# Replacements in a nanobody designed against a C-type cytochrome

The target was a C-type cytochrome from *Azoarcus taiwanensis*.

Target sequence: MIAVGLSLPAAQAAEWLPTVFTFGASSAVAADIAKGEELAPRCVACHGAGGNSTIPKYPRLCGQHEEYLLKSMLAFRDGQRDDPEMAPQVMIYEDEDLAGLAAYFAAQKCE

Starting nanobody, numbered sequentially: QVQLQESGGGLVQPGGSLRLSCAASGTGANLNNAGWYRQAPGKERELVASITRGGSTNYAESVEGRFTISRDNVKNTLYLQMNSLKPEDTAMYYCRDARTRSWGQGTQVTVSS

Backbone model:
Amino acid sequence: MIAVGLSLPAAQAAEWLPTVFTFGASSAVAADIAKGEELAPRCVACHGAGGNSTIPKYPRLCGQHEEYLLKSMLAFRDGQRDDPEMAPQVMIYEDEDLAGLAAYFAAQKCE
Amino acid sequence: QVQLQESGGGLVQPGGSLRLSCAASGTGANLNNAGWYRQAPGKERELVASITRGGSTNYAESVEGRFTISRDNVKNTLYLQMNSLKPEDTAMYYCRDARTRSWGQGTQVTVSS
């Protein structure tokens, strides 16, 4: 009786978990998209549900680049973009809130 | 560095009035978009009124029609006129400059019989 099937090629696929280096300090604000969804209803009167504005003077926000959305909201809040309609809408928010809103609207489908 | 000093708080009866002031001083003290916040015991700080550099105002629903925010850009001072005060308005009141994110030290407002 001949035993067959003991040739196992050595799996040279090293189970490398890439070493994840951790940064000692991060000043980046992590986006909380669930927080953004919670805050988004305040934006709907002008920008539409999911940022799908139908009012020509209010831009659509759906699917816009997250970094641009955050930069723009910070600029309105901090006075770098002077807009009497948007400034008061975002002045109530901390950086974390704006990061969440940016992530939320960036994830929305334009319909 | 911007330094903010609130004043004008105190004890008043319901229906009374107070005027709060926030004087900004220090290097770079020109106020940008600015606001008044309040914090009642055990509650989170909330924005009650805001004013842009150009003078446009916004109010929390709970104070609209009773509070008036204003600014004097020459004196670099923010004001809050508080009329028809209610016990629910009892809080520590803070001003904040939106550009530098600086807080003042706060002024206590107490509305009680």

All structures and effects described here were predicted by computation, and none was measured in the laboratory.

## G35→E and S56→N

In the starting binder, G35 (CDR1) grazed target M91, and S56 (CDR2) rested against target P84. The double mutant ranked lower and was set aside. It could not be placed reliably on the target. A charge beside the nonpolar M91 may have been unfavorable, but the two replacements were not separated.

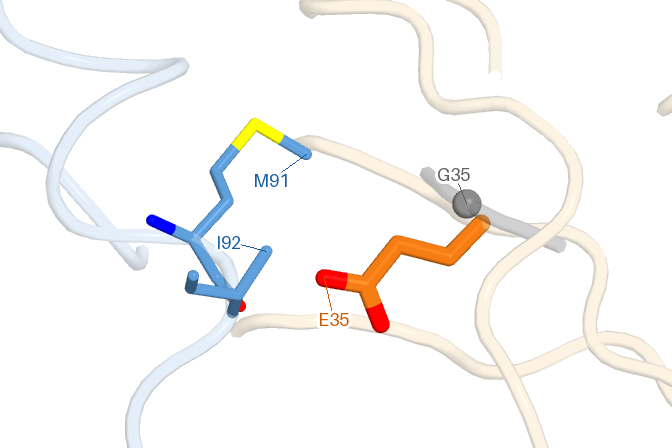
G35→E with target M91 and I92, showing the old side chain in gray, the new one in orange and target residues in blue. Dashes in these pictures mark polar contacts in a single prediction; a bond that most other predictions lack is treated as absent in the text.

## G35→M

The same glycine, with its faint contact to target M91, was changed to methionine. This replacement was predicted to boost binding, and the mutant became the parent sequence. M35 packed against M91, probably filling space that glycine had left empty. Binder R99 also gained contact with target D78, and binder R101 formed hydrogen bonds to the backbone of target M91 and Y93.

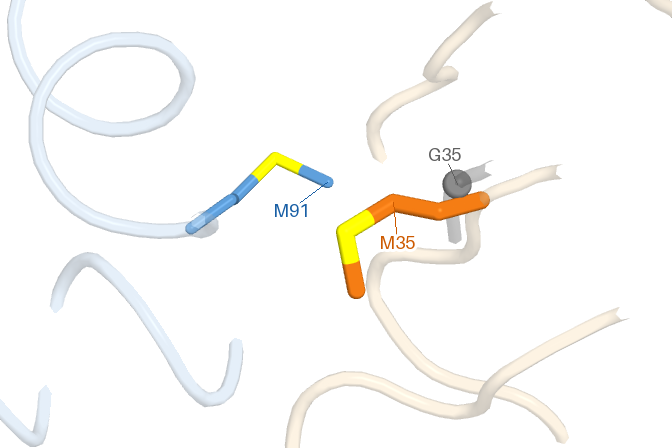
G35→M with target M91.

## G54→D

Binder G54 (CDR2) made only marginal contact with target D82. The aspartate mutant was a poorer predicted binder than the parent sequence. D54 found no stable partner, perhaps because D82 repelled it. Binder L47 gained contact with target I92, while binder A98 lost contact with target R77.

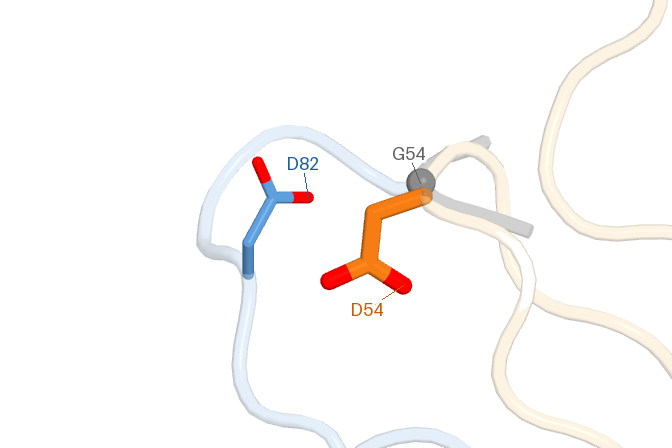
G54→D with target D82.

## N58→G and R101→Y

Binder N58 (CDR2) lay against target P88. Binder R101 (CDR3) formed a salt bridge with target E94, hydrogen-bonded to the target backbone at M91 and Y93, and touched target R77 despite their like charges. Together, the replacements were predicted to be very harmful. No reliable binding mode emerged. Tyrosine cannot form the salt bridge, although removing the N58 side chain may also have mattered.

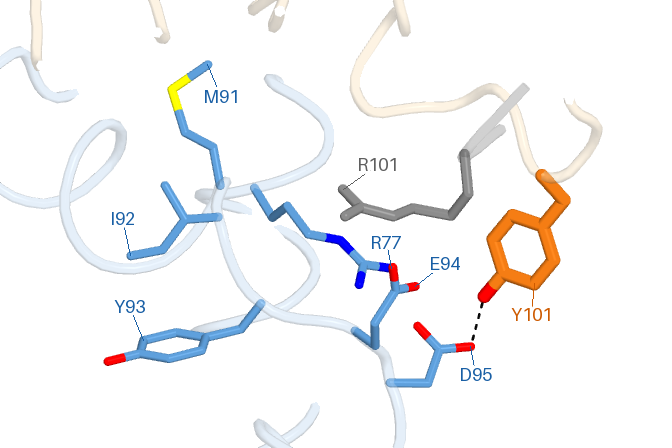
R101→Y with target R77 and M91 through D95.

## A98→L

The methyl group of binder A98 (CDR3) sat against target R77. With leucine there, the mutant ranked far lower. Its position on the target was uncertain, possibly because the larger, branched side chain did not fit the available space.

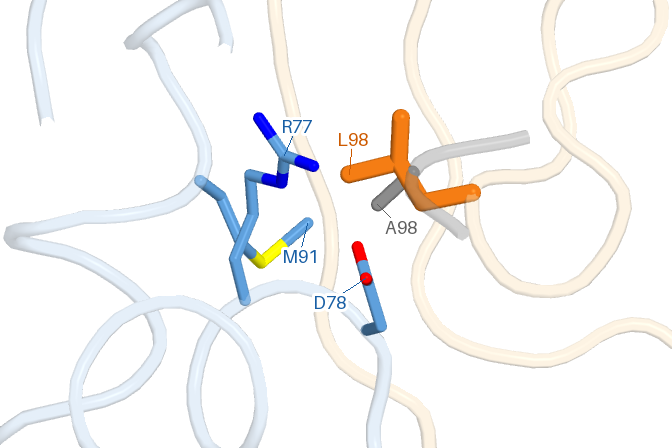
A98→L with target R77, D78 and M91.

## R96→Y

Binder R96 (CDR3) supplied a second salt bridge to target E94. Tyrosine was predicted to diminish binding sharply. No convincing complex was obtained, which suggested that this acidic site depended on a positive partner at binder position 96 even with R101 present.

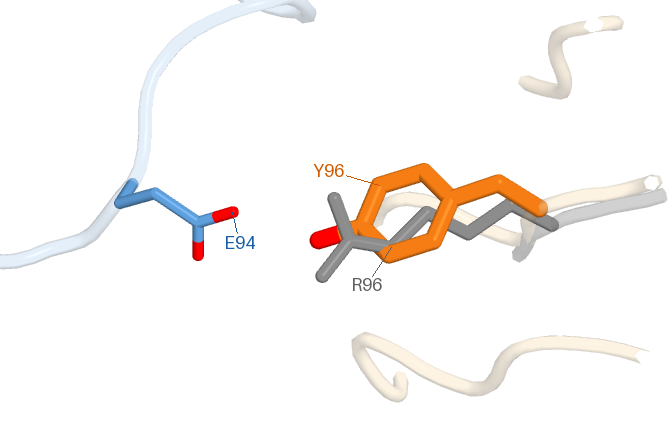
R96→Y with target E94.

## N33→I

Binder N33 (CDR1) hydrogen-bonded to the backbone of target F76 and R77 and leaned on target M91. The isoleucine mutant was a much poorer predicted binder.

The nanobody shifted, bringing I33 against target D82 and A87. Binder M35 met target P88, while framework Y37 bonded to the P88 backbone and touched target I92. Binder R96, A98 and R99 lost their respective contacts with target E94, R77 and D78. The asparagine's hydrogen bonds, which an isoleucine side chain cannot make, had probably helped fix the original orientation.

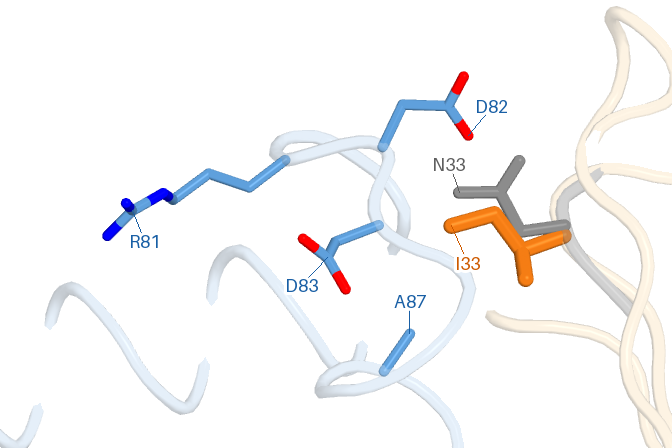
N33→I with target R81, D82, D83 and A87, the old binder superimposed on the new pose.

## N33→S

Serine, which is polar but shorter, next replaced the asparagine that bonded to target F76 and R77. This mutant also ranked far below the parent sequence. It had no dependable placement, and a plausible reason was that the hydroxyl could not reach the backbone groups engaged by the amide.

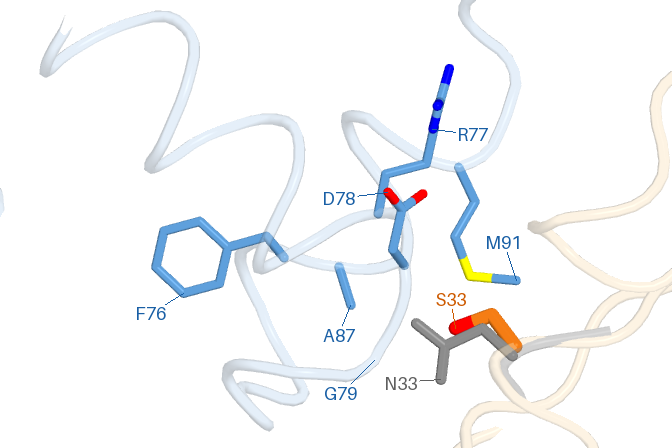
N33→S superimposed on the earlier design's pose, with target F76 through G79, A87 and M91.

## R101→Q

Binder R101, which contacted target R77, M91, Y93 and E94, was changed on its own to glutamine. The replacement was predicted to be harmful. Q101 only brushed target R77, E94 and D95. Losing the salt bridge and backbone hydrogen bonds apparently outweighed any relief from repulsion by R77.

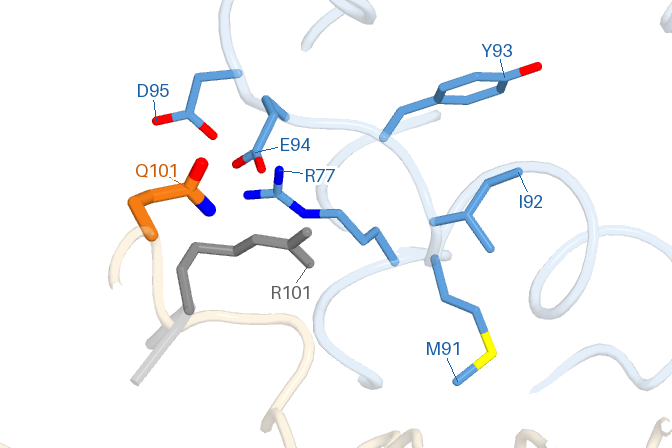
R101→Q with target R77 and M91 through D95.

## N32→R and R53→V

In the parent sequence, N32 (CDR1) lightly touched target D78 and G79, and R53 (CDR2) just reached G79. The double mutant was a better predicted binder, and both replacements were carried forward. R32 hydrogen-bonded to the backbone of target G79, V53 settled against target G79 and D82, and binder T52 gained contact with target P88. A closer fit around this target loop was the likely benefit, though neither replacement could be credited alone.

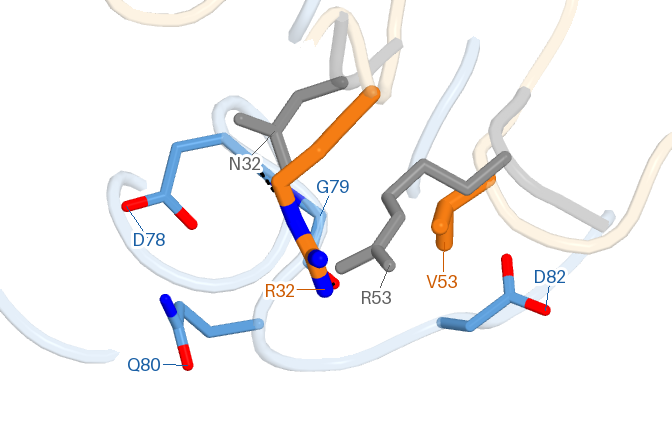
N32→R and R53→V with target D78, G79, Q80 and D82.

## A98→G

Binder A98 now touched target R77 and M91 and made a hydrogen bond from its own backbone to R77. Removing its methyl group was predicted to diminish binding. G98 retained only a glancing contact with R77. Taken with the leucine result, this suggested a snug site suited to a small side chain, although glycine's flexibility may also have loosened the loop.

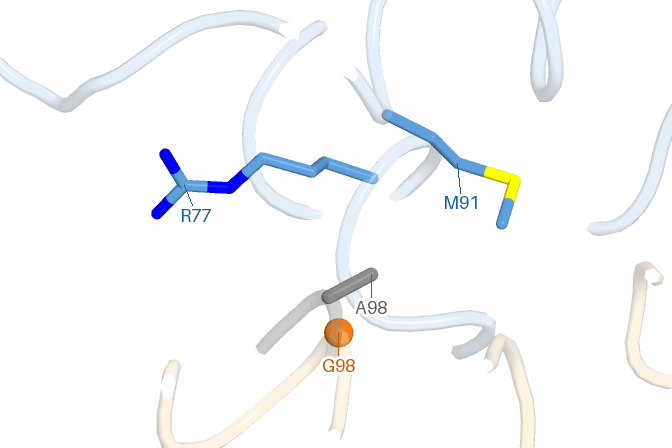
A98→G with target R77 and M91.

## M35→L

Leucine replaced binder M35, which lay against target M91. The change was predicted to be harmless but brought no clear gain, so methionine stayed. L35 kept the contact with M91, implying that either hydrophobic side chain could fill this space.

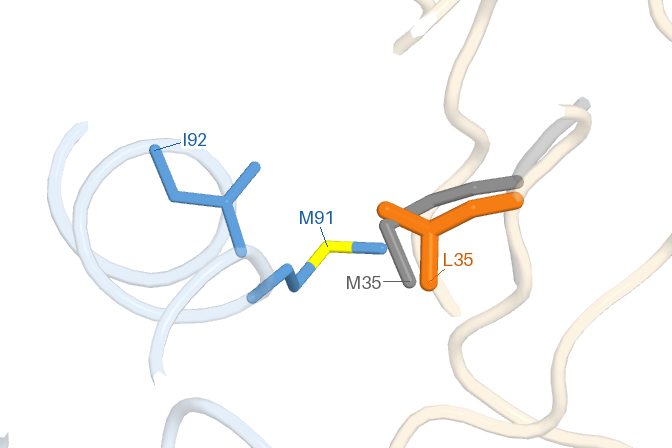
M35→L with target M91 and I92.

## R101→K

Lysine took the place of binder R101, the partner of target E94 and of the target backbone at M91 and Y93. The mutant ranked much lower. K101 stayed near the like charge of target R77 and touched E94, but its salt bridge went to target D95 and the backbone bonds disappeared. Positive charge alone seemed insufficient, probably because arginine's guanidinium group can engage several acceptors at once.

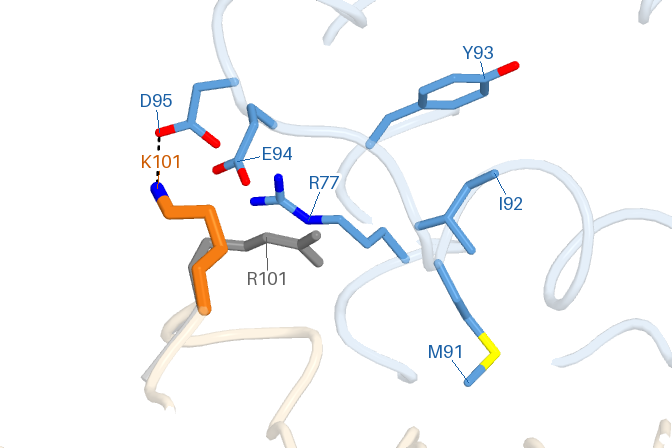
R101→K with target R77 and M91 through D95.

## N33→Q and A98→P

Binder N33 bonded to the backbone of target F76 and R77, binder A98 bonded to R77, and both touched target M91. The pair of replacements gave a poorer predicted binder.

Q33 kept only the F76 bond and lay against target D78, G79 and M91. P98 still touched R77 and M91 but lacked the hydrogen bond. Binder R101 gained a salt bridge with target E96 while losing its R77 contact and M91 bond. Either replacement could have disturbed this network.

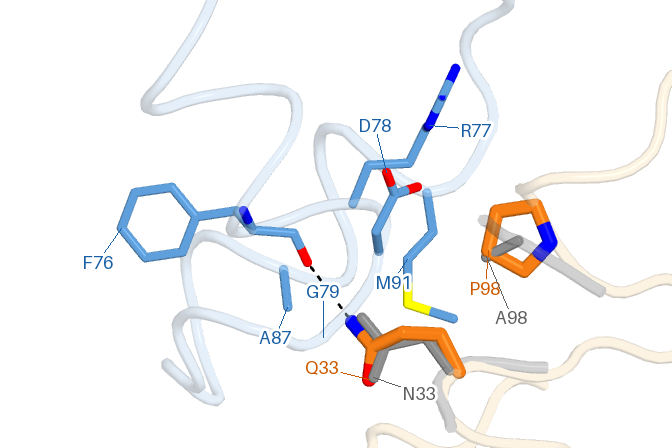
N33→Q and A98→P with target F76 through G79, A87 and M91.

## N33→S alongside R32 and V53

Serine again replaced binder N33 and its bonds to target F76 and R77, now in a parent sequence carrying R32 and V53. It was predicted to be harmful, though less severely than before. S33 made only faint contacts with target R77 and M91, consistent with insufficient reach. The added contacts around target G79 may have cushioned the loss.

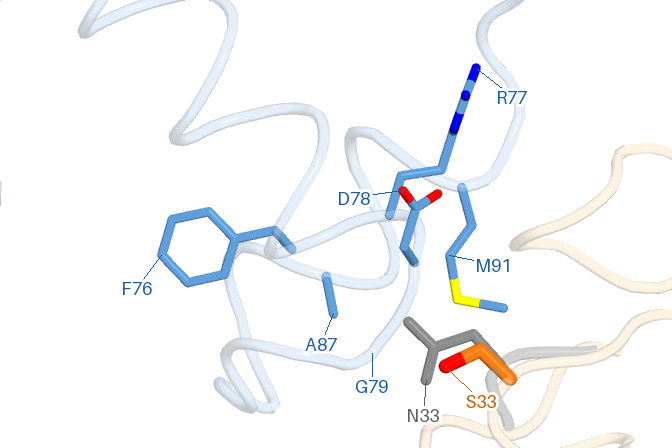
N33→S with target F76 through G79, A87 and M91.

## V53→N and R96→K

Binder V53 rested on target G79 and D82, while binder R96 paired with target E94. This mutant ranked below the parent sequence.

K96 preserved the salt bridge. N53 hydrogen-bonded to the G79 backbone, whereas binder R32 lost its bond there and simply packed against G79. Binder M35 reached target I92, and binder R101 left target R77 and gained a salt bridge with target E96. Lost valine packing may have contributed, but these mixed changes did not identify a cause.

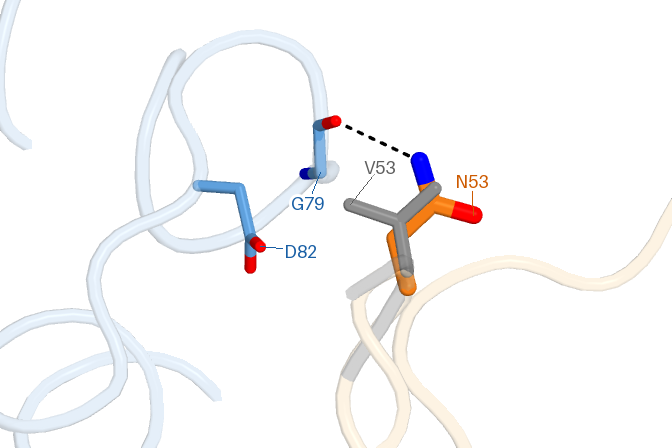
V53→N with target G79 and D82.

## R101→G

Glycine removed the side chain through which binder R101 engaged target R77, M91, Y93 and E94. Binding was predicted to diminish greatly. G101 had no persistent contact, and binder T52 lost its contact with target P88. As with the other replacements at this position, the loss of arginine's combined interactions was the likely cost.

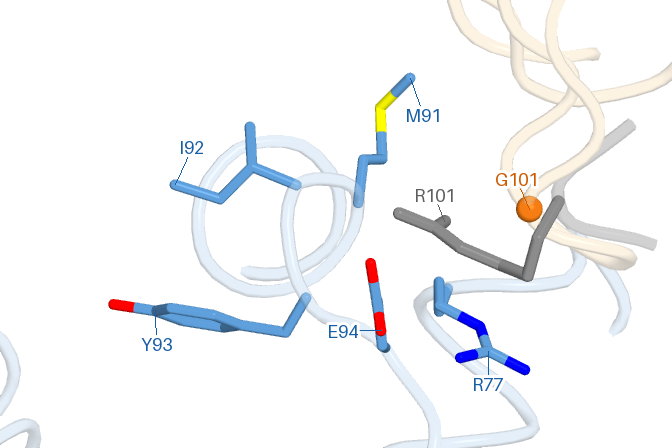
R101→G with target R77 and M91 through E94.

## S50→M

Binder S50 (CDR2) scarcely reached target M91 in the parent sequence. Methionine was predicted to be helpful and was retained. M50 packed against both P88 and M91 of the target, its longer, flexible side chain probably covering more of this nonpolar helical surface.

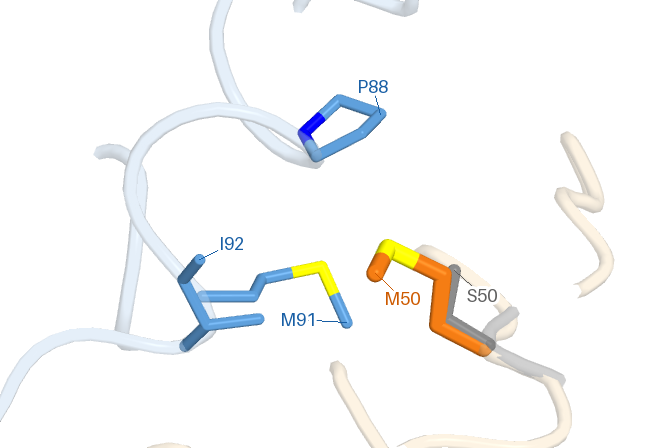
S50→M with target P88, M91 and I92.

## S56→A

Binder S56 lay against target P84. The alanine mutant ranked about level with the parent sequence, which kept its serine. A56 made the same contact, suggesting that the hydroxyl contributed little.

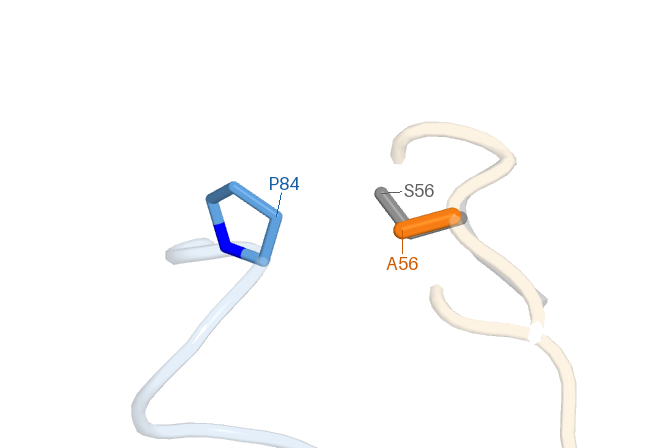
S56→A with target P84.

## The final design and what the predictions favored

The best design carried N32→R, G35→M, S50→M and R53→V. It ranked far higher than the starting nanobody, and its interface was predicted with confidence.

Final sequence: QVQLQESGGGLVQPGGSLRLSCAASGTGANLRNAMWYRQAPGKERELVAMITVGGSTNYAESVEGRFTISRDNVKNTLYLQMNSLKPEDTAMYYCRDARTRSWGQGTQVTVSS

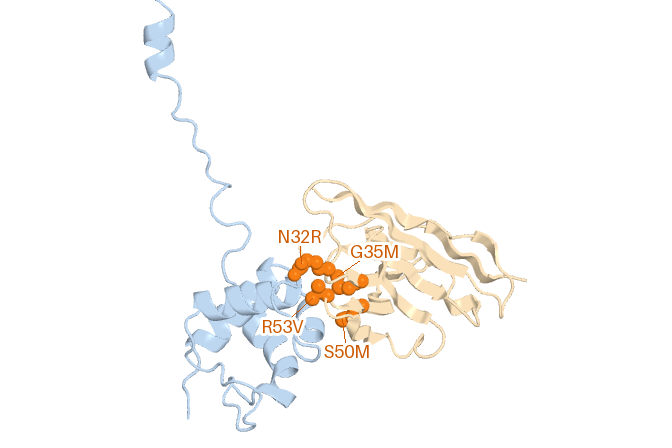
The final complex, with the target in pale blue, the binder in pale orange and side chains that differ from the start as orange spheres.

The predictions favored hydrophobic cover for target P88 and M91, supplied by methionine or leucine at binder position 35 and methionine at 50. Around this patch they favored precise polar contacts: binder N33 for the target backbone at F76 and R77, and binder R101 for target E94 and the backbone at M91 and Y93. Binder R96 gave E94 a second positive partner. Lysine kept that bridge but appeared only in a lower-ranking double mutant.

Elsewhere on the binder, alanine suited position 98, serine and alanine served equally at 56, and R32 with V53 was favored as a pair against target G79 and D82. The predictions argued against replacing binder N33 or R101, even with close chemical relatives, and against tyrosine at 96, leucine or glycine at 98, and an acidic side chain at 54 near target D82.